# Design review: a minibinder against Thymocyte nuclear protein 1

The target is Thymocyte nuclear protein 1: MRVVCVCFQEMKFSIDDLAAAPNQTSCWDGVRNYQARNMMRDKMKAGDLGFFYHSSCPEPGIVGIVKVTKESYPDHSSWNKSSGHFDPRSVPESPIWFMVDVQLVRRLSRLISLHELKGYSDELQGLRLIARGSRLSIQPVAPDHWHRILALE

The starting binder: LSEDISKMSADELQEFLKANGYKIYVAEASFSQRLRGFAPYAAWIKGEQYDFKTLKDLKAFVRSL

A model of the two together, with the target as the first chain:
């Protein structure tokens, strides 16, 4: 089972918003990095687990666990001129950007902050989430790293 | 369109349009997109976007093409 770390801007779509959604499920649109797009398009499978990560907020960190429920499909927000994610290069005939649907599995009992995760750099060696200058919204988490992070809960 | 689409979801309609070579693209907004002010349904044809409040209105539009 592959595990990915998933990042949202807290001000636009939080874990609370996901929990309030029908079936606690929503799309993960707005990915505009090619490496993240390729991971989502080519590697993610239905049933894959991931961490829900809050970024661009006072205390970034992992707040929950989600499951992929719908495998990659065109991100139609890239065609919508009013969406804030519009990309004129992406057209319905030849889509550039893709999204998945995720469902809330559970909240963590506490925030596991980015600051705390960086304190475990030896045990989390190679985890891109804690790497200097990391900006990927979607990235793989090795099984060992997954279990180590959950042990911090 | 001559085909009966009355029972299809938006996703089924999109797959039907793709499978049959129509250059009409449709989508239903997700919960997160609705929170950001997306119309419930949209269609794209020849570079133009059309928004709809209901699946019924989307289907009526598609039938008229």
């Amino acid at each position: 089972m592959r595990v990915v770390c998933v990042c949202f801007q807290e001000m636009k779509f939080s874990i609370d918003d996901l929990a309030a959604a029908p079936n606690q499920t929503s799309c993960w649109d707005g990915v505009r990095n090619y490496q993240a797009r390729n991971m989502m398009r080519d590697k993610m499978k239905a049933g894959d687990l991931g961490f829900f990560y809050h970024s661009s907020c006072p205390e970034p960190g992992i707040v929950g666990i989600v499951k992929v429920t719908k495998e990659s499909y065109p991100d139609h927000s890239s065609w919508n001129k009013s969406s804030g994610h519009f990309d004129p290069r992406s057209v319905p005939e030849s889509p550039i950007w893709f999204m998945v649907d995720v469902q809330l599995v559970r909240r963590l009992s506490r925030l596991i902050s980015l600051h705390e995760l960086k304190g475990y750099s030896d045990e989390l060696q190679g985890l891109r989430l804690i790497a200097r200058g990391s900006r990927l919204s979607i990235q793989p988490v090795a099984p060992d790293h997954w279990h180590r992070i959950l042990a911090l809960e | 369109l001559s085909e009966d689409i009355s029972k299809m979801s938006a996703d089924e309609l999109q797959e039907f349009l793709k499978a049959n070579g129509y250059k009409i693209y449709v989508a239903e907004a997700s919960f997160s997109q609705r929170l950001r002010g997306f119309a419930p349904y949209a269609a794209w044809i020849k570079g133009e976007q059309y928004d709809f409040k209901t699946l019924k209105d989307l289907k009526a539009f598609v039938r008229s093409l």

All structures here are predicted, and each effect reflects how a model scores the interface rather than any measurement.

## Helix 2 and its flanking loops

The first mutant, L35D in the binder's helix 2, is predicted to impair binding. The leucine rests against target F13 and D17, whereas the aspartate finds no lasting partner. Binder S32 also loses its hydrogen bonds to target S26, and binder F31 leaves target A20. A carboxylate probably suits neither the F13 ring nor the acidic D17. The starting design remains the current lead.

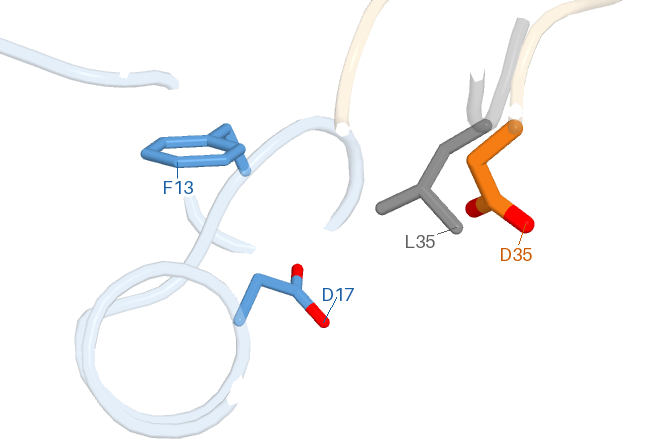
L35D beside target F13 and D17, with the old side chain in gray, the new one in orange and target residues in blue. Dashes in these pictures mark polar contacts in a single prediction; a bond that most other predictions lack is treated as absent in the text.

F38Y, in the loop after helix 2, leaves the ranking essentially unchanged. Either ring lies against target S77 and S83, so the added hydroxyl seems to offer these serines little. The mutation is not kept.

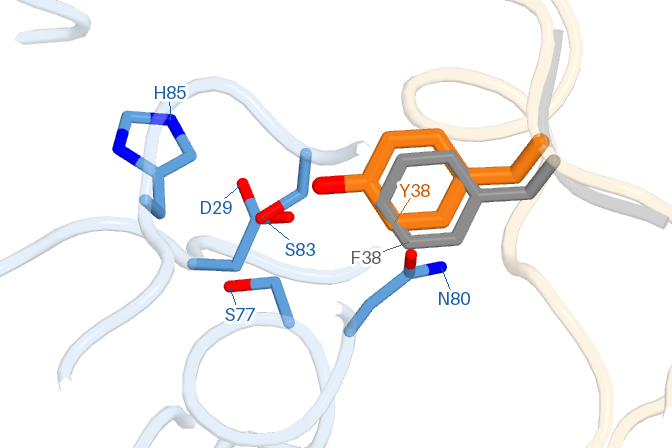
F38Y with target S77, N80 and S83.

With F31Y, in helix 2, the design ranks higher. Tyrosine covers target A20, A21 and P22 just as phenylalanine does, while binder Y25 shifts from target P92 and E93 to P74 and W79. The hydroxyl makes no new hydrogen bond, and the contacts do not clearly explain the gain. This mutant becomes the current lead.

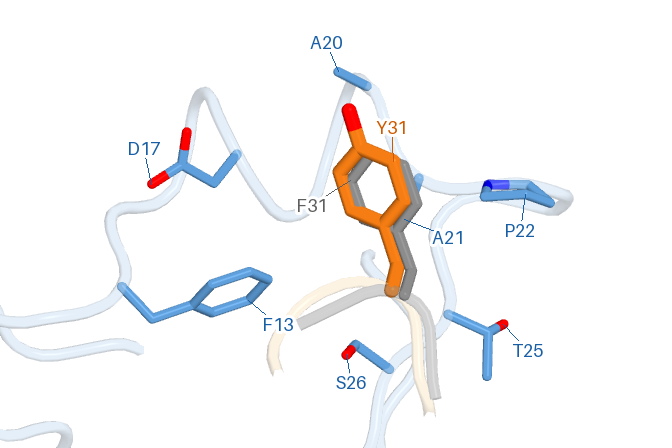
F31Y near target A20, A21 and P22.

The helix 2 mutant R36Q is far inferior by the score. Arginine forms a salt bridge with target D29, hydrogen-bonds to H85 and leans on K12, but the shorter, neutral glutamine only grazes D29 and H85. Losing those interactions may account for the drop in this design, though it does not establish that the position always needs a charge. The lead keeps R36.

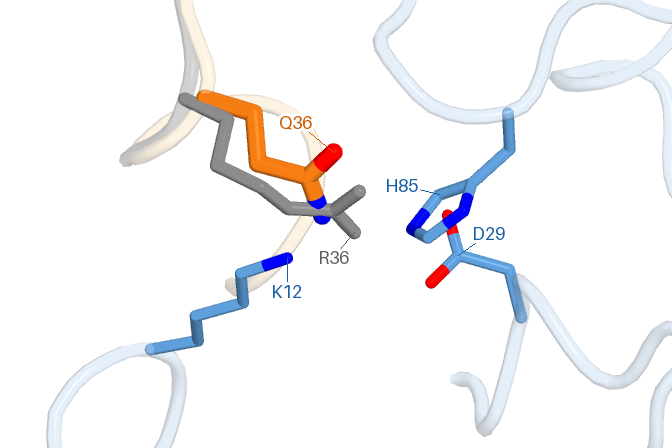
R36Q with target K12, D29 and H85.

Combining Q33L in helix 2 with Q49D in strand 3 makes the design much less likely to bind, by the model. Leucine stays against target C27 and D29 but cannot reproduce the glutamine's hydrogen bond to D29, and binder D49 loses the contact that Q49 has with target N80. New hydrogen bonds from binder S30 and S32 do not compensate. Either mutation could be responsible, and both are dropped.

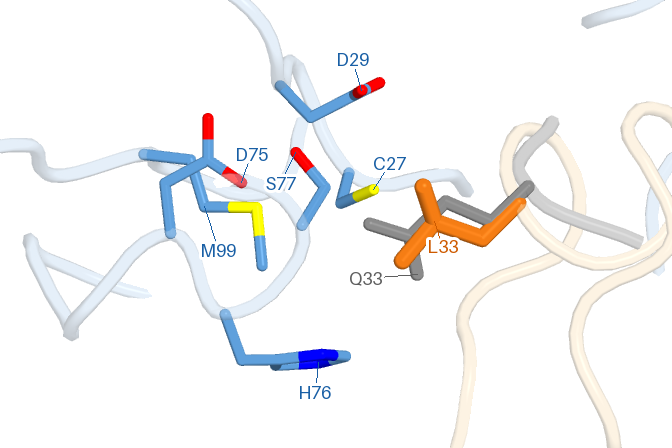
Q33L among target C27, D29, D75 and H76.

L35E and R36Y, made together in helix 2, rank far below the current lead. The original leucine meets target F13 and D17, and the arginine engages target K12, D29 and H85. The model cannot place this mutant reliably, so its contacts cannot be read. An acid beside target D17 is a plausible liability, as with L35D, but the two effects cannot be separated. Neither mutation is kept.

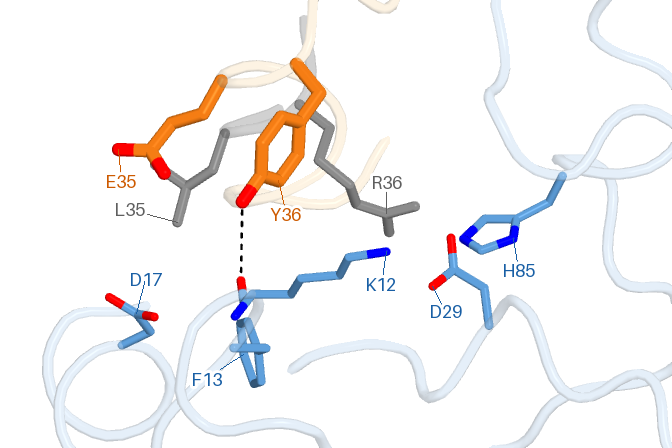
L35E and R36Y with target K12, F13, D17, D29 and H85.

S30G, in the loop leading into helix 2, is predicted to improve binding. Serine hydrogen-bonds to target S26 and touches C27, while glycine merely brushes C27. The gains appear next door: binder Y31 now reaches target F13 and S26, and binder Q33 hydrogen-bonds to target H76. Glycine's small size and backbone freedom may let the helix settle more favorably. The current lead now carries S30G and F31Y.

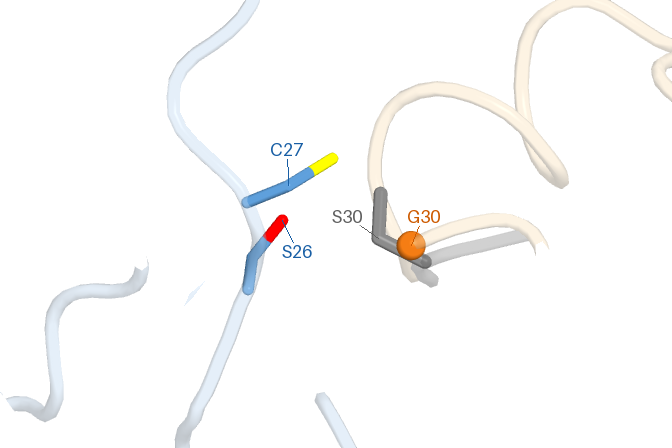
S30G next to target S26 and C27.

By the score, L35I is on a par with the lead. Isoleucine meets the same target residues, F13 and D17, which suggests that this patch accepts either branching pattern in a hydrophobic side chain of this size. Leucine stays.

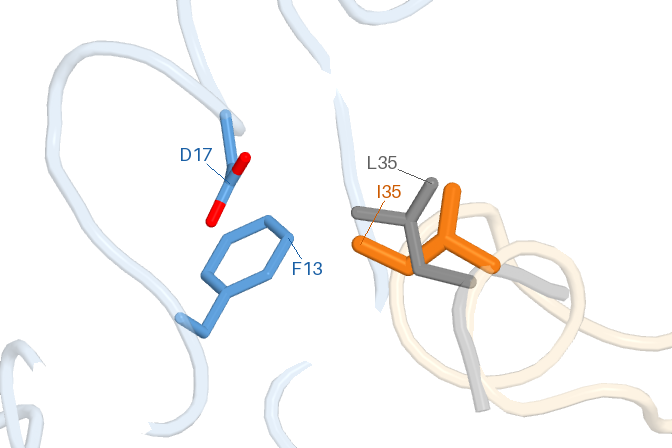
L35I beside target F13 and D17.

## Strand 1 and the two helices

Y25L, in strand 1, ranks much lower. In the current lead, tyrosine lies against target P74 and W79; leucine keeps W79 but trades P74 for P92. A flat aromatic ring probably fits this surface of proline and tryptophan rings better than a branched aliphatic group, although the lost hydroxyl could also matter. The lead retains Y25.

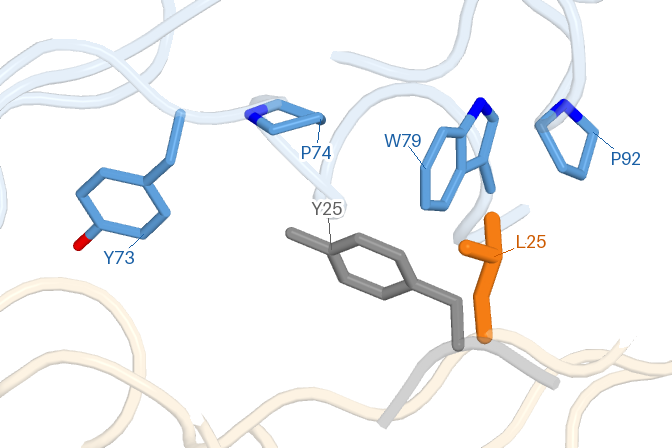
Y25L with target Y73, P74, W79 and P92.

Back in helix 2, Q33E is predicted to impair binding severely. Glutamine hydrogen-bonds to target D29 and H76. Glutamate has nearly the same shape and keeps the H76 bond, but it loses the bond to D29 and brings a negative charge close to target D29 and D75. Repulsion and the missing hydrogen-bond donor are the likely causes, and the mutant is set aside.

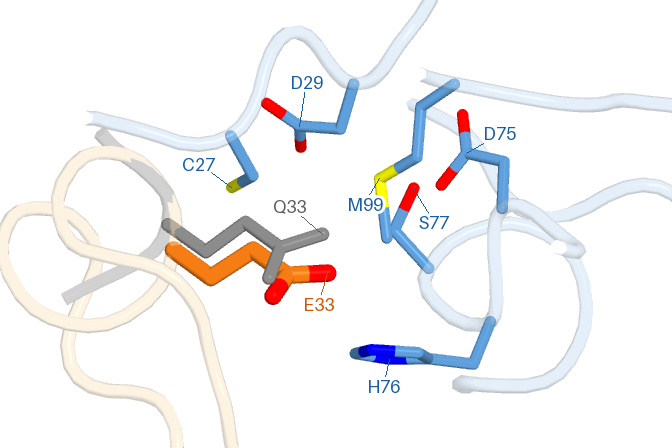
Q33E among target D29, D75 and H76.

D11Y, in helix 1, makes no appreciable difference to predicted binding. A salt bridge with target K70 gives way to a tyrosine resting against that lysine. Binder Y25 also moves to target P92 and E93, and binder Q33 loses its bond to target H76. The charge pair appears replaceable, but the lead continues with D11.

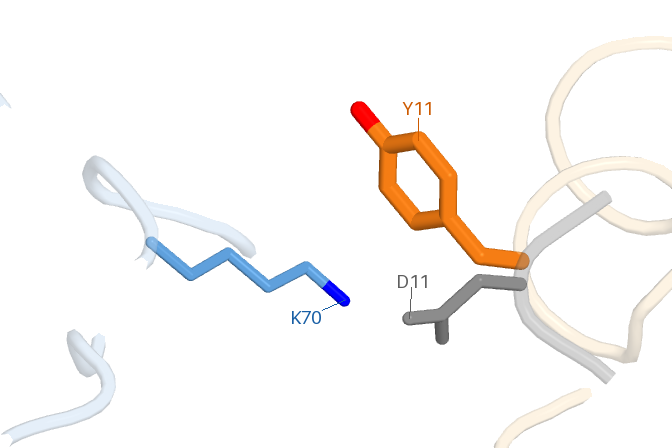
D11Y beside target K70.

The S32M mutant, in helix 2, ranks level with the lead. Methionine preserves the contact with target F13 and the backbone hydrogen bond to target S26. It gives up serine's hydrogen bond to the target C27 backbone and instead lies against F8 and C27. Added nonpolar contact may offset the lost polar one. Serine is retained.

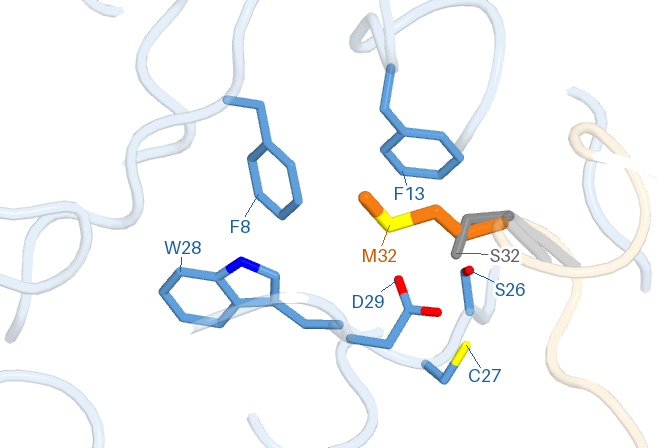
S32M with target F8, F13, S26 and C27.

Y31F, which restores the starting residue, is about as likely to bind as the lead, by the model. Phenylalanine keeps the contacts with target F13, A21, P22 and S26, losing only A20. With G30 in the binder the hydroxyl seems dispensable, so tyrosine's earlier advantage may depend on its surroundings. Y31 stays in the lead.

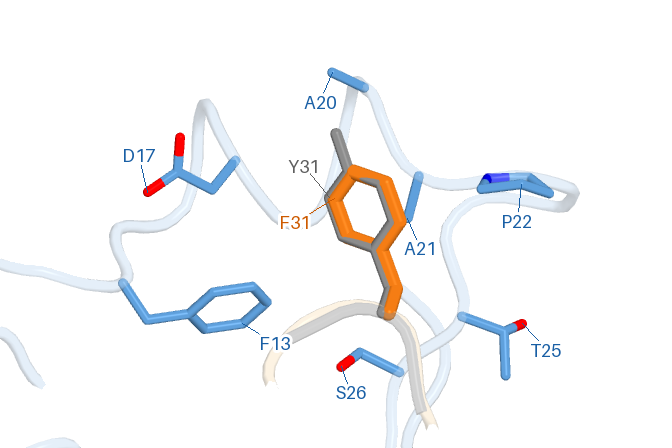
Y31F near target F13, A20, A21, P22 and S26.

R36S has little effect on the ranking. In this lead, the arginine's only steady interaction is the salt bridge to target D29, and serine has none. Binder S32, however, switches a hydrogen bond from the target C27 backbone to D29. That substitute bond, or the arginine's smaller role since S30G, may explain the contrast with R36Q. The mutation is not carried forward.

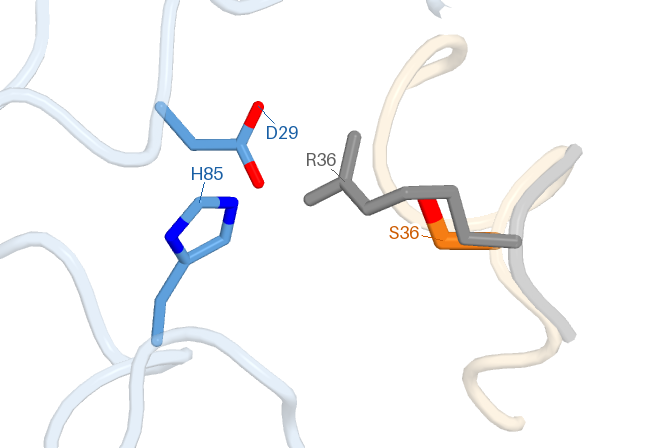
R36S with target D29 and H85.

## Strand 2

W44M is far inferior to the current lead by the score. Tryptophan spans target H76, W79 and P92, while methionine reaches only W79 and P92. Target H76 also loses its hydrogen bond with binder Q33 and its contact with binder F38. The broad indole ring may support this whole part of the interface in a way that a thin, flexible chain cannot. W44 is kept.

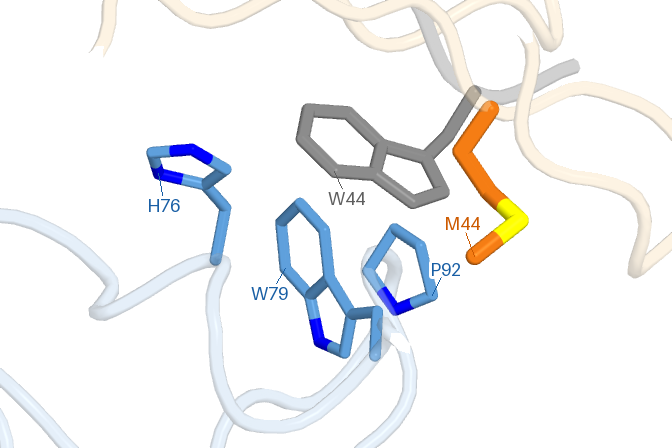
W44M against target H76, W79 and P92.

## Helix 2 and the surface around target D29

With Q33S, the design is much less likely to bind, by the model. Glutamine lies along target C27 and D29 and hydrogen-bonds to D29 and H76. Serine is presumably too short to do the same, but the mutant's predicted placement is too uncertain to confirm this. The lead is unchanged.

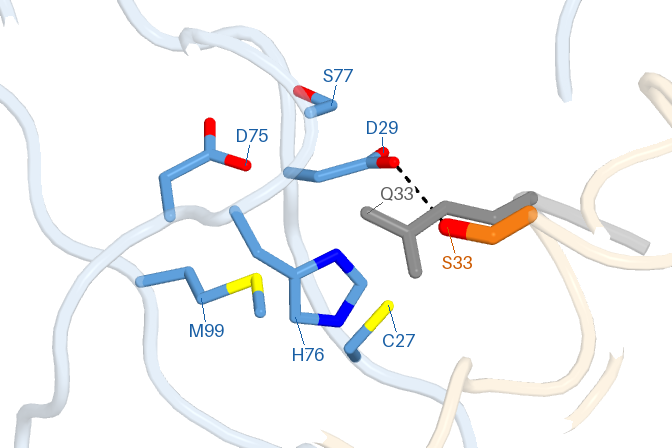
Q33S among target C27, D29, D75 and H76.

R36K in helix 2 and F38L in the following loop are together predicted to improve binding. Lysine maintains the salt bridge with target D29. Leucine touches only target S77, where phenylalanine also meets H76 and S83. Elsewhere, binder S32 exchanges its bond to the target C27 backbone for one to D29, and binder Y25 moves to target P92 and E93. Both shifts also occur with R36S, which brings no gain, so the contacts offer no clear explanation, and neither mutation can be credited alone. Both join the current lead.

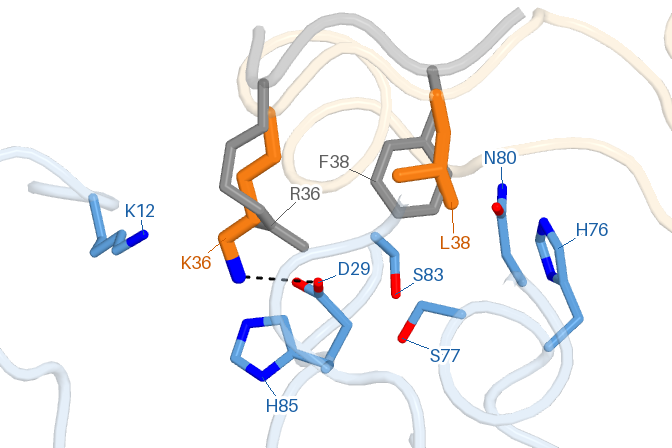
R36K and F38L with target D29, H76, S77 and S83.

Q33E, repeated on this new lead, ranks far lower. Here glutamine hydrogen-bonds to target D75 and touches C27, D29 and M99. Glutamate bonds to the target S77 backbone instead, loses M99 and again sits near the carboxylates of D29 and D75. The same result in two backgrounds strengthens the case for charge repulsion, and Q33 stays.

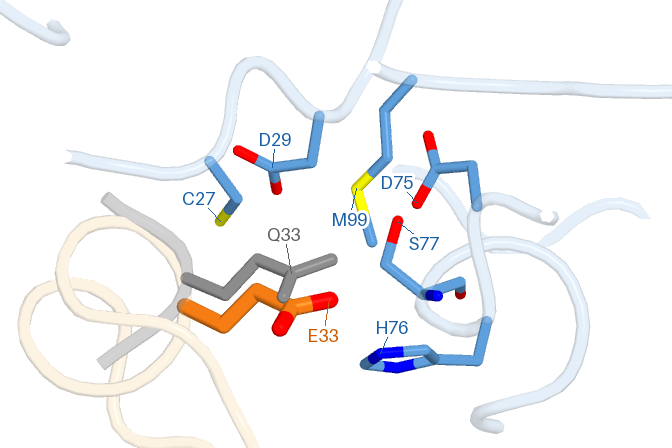
Q33E with target D29, D75, S77 and M99.

S32G is inferior by the score. The backbone hydrogen bond to target S26 survives, but the serine's contact with target F13 and its bond to D29 disappear. Binder Y31 also pulls away from target F13 and S26, and new hydrogen bonds from binder E28 and Q33 do not make up the difference. Since methionine is tolerated in an earlier lead, the position probably needs a side chain against F13 more than a hydroxyl; glycine may also loosen the helix. The mutation is dropped.

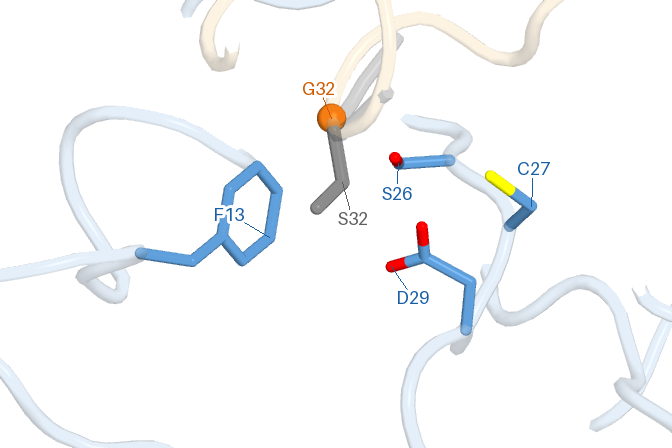
S32G beside target F13, S26, C27 and D29.

## The whole interface

The best design overall carries S30G, F31Y, R36K and F38L. It ranks far higher than the starting binder, and its interface is predicted with confidence.

Its sequence: LSEDISKMSADELQEFLKANGYKIYVAEAGYSQRLKGLAPYAAWIKGEQYDFKTLKDLKAFVRSL

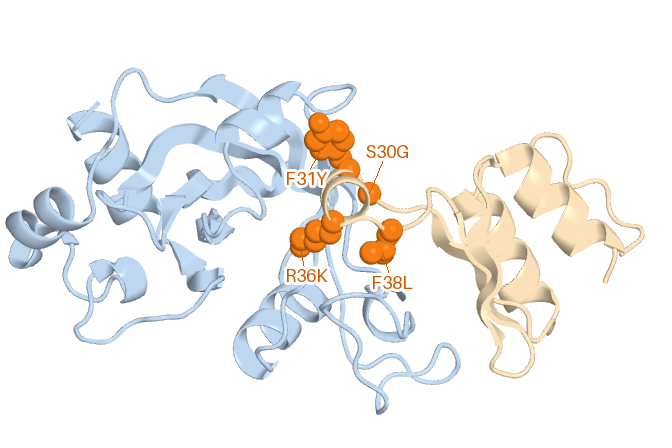
The final complex, with the target in pale blue, the binder in pale orange and side chains that differ from the start as orange spheres.

The predictions favor a binder built around Q33, W44 and Y25. Position 33 lies near target D29 and D75 and does best with glutamine, a neutral side chain long enough to donate hydrogen bonds there. Positions 44 and 25 favor large aromatic rings against the target surface around H76, W79 and P92.

Along binder helix 2, the model prefers an aromatic ring at 31 over target A21 and P22, a side chain at 32 that reaches target F13, and leucine or isoleucine at 35. Glycine is favored at 30, just before the helix. Lysine at 36 and leucine at 38 are favored as a pair, although the salt bridge from 36, like that from 11, can be lost without penalty in at least one background.

The predictions argue against acids at binder positions 33 and 35, both of which face target aspartates. They also disfavor serine at 33, glycine at 32, leucine at 25, methionine at 44 and, in the one background tested, glutamine at 36.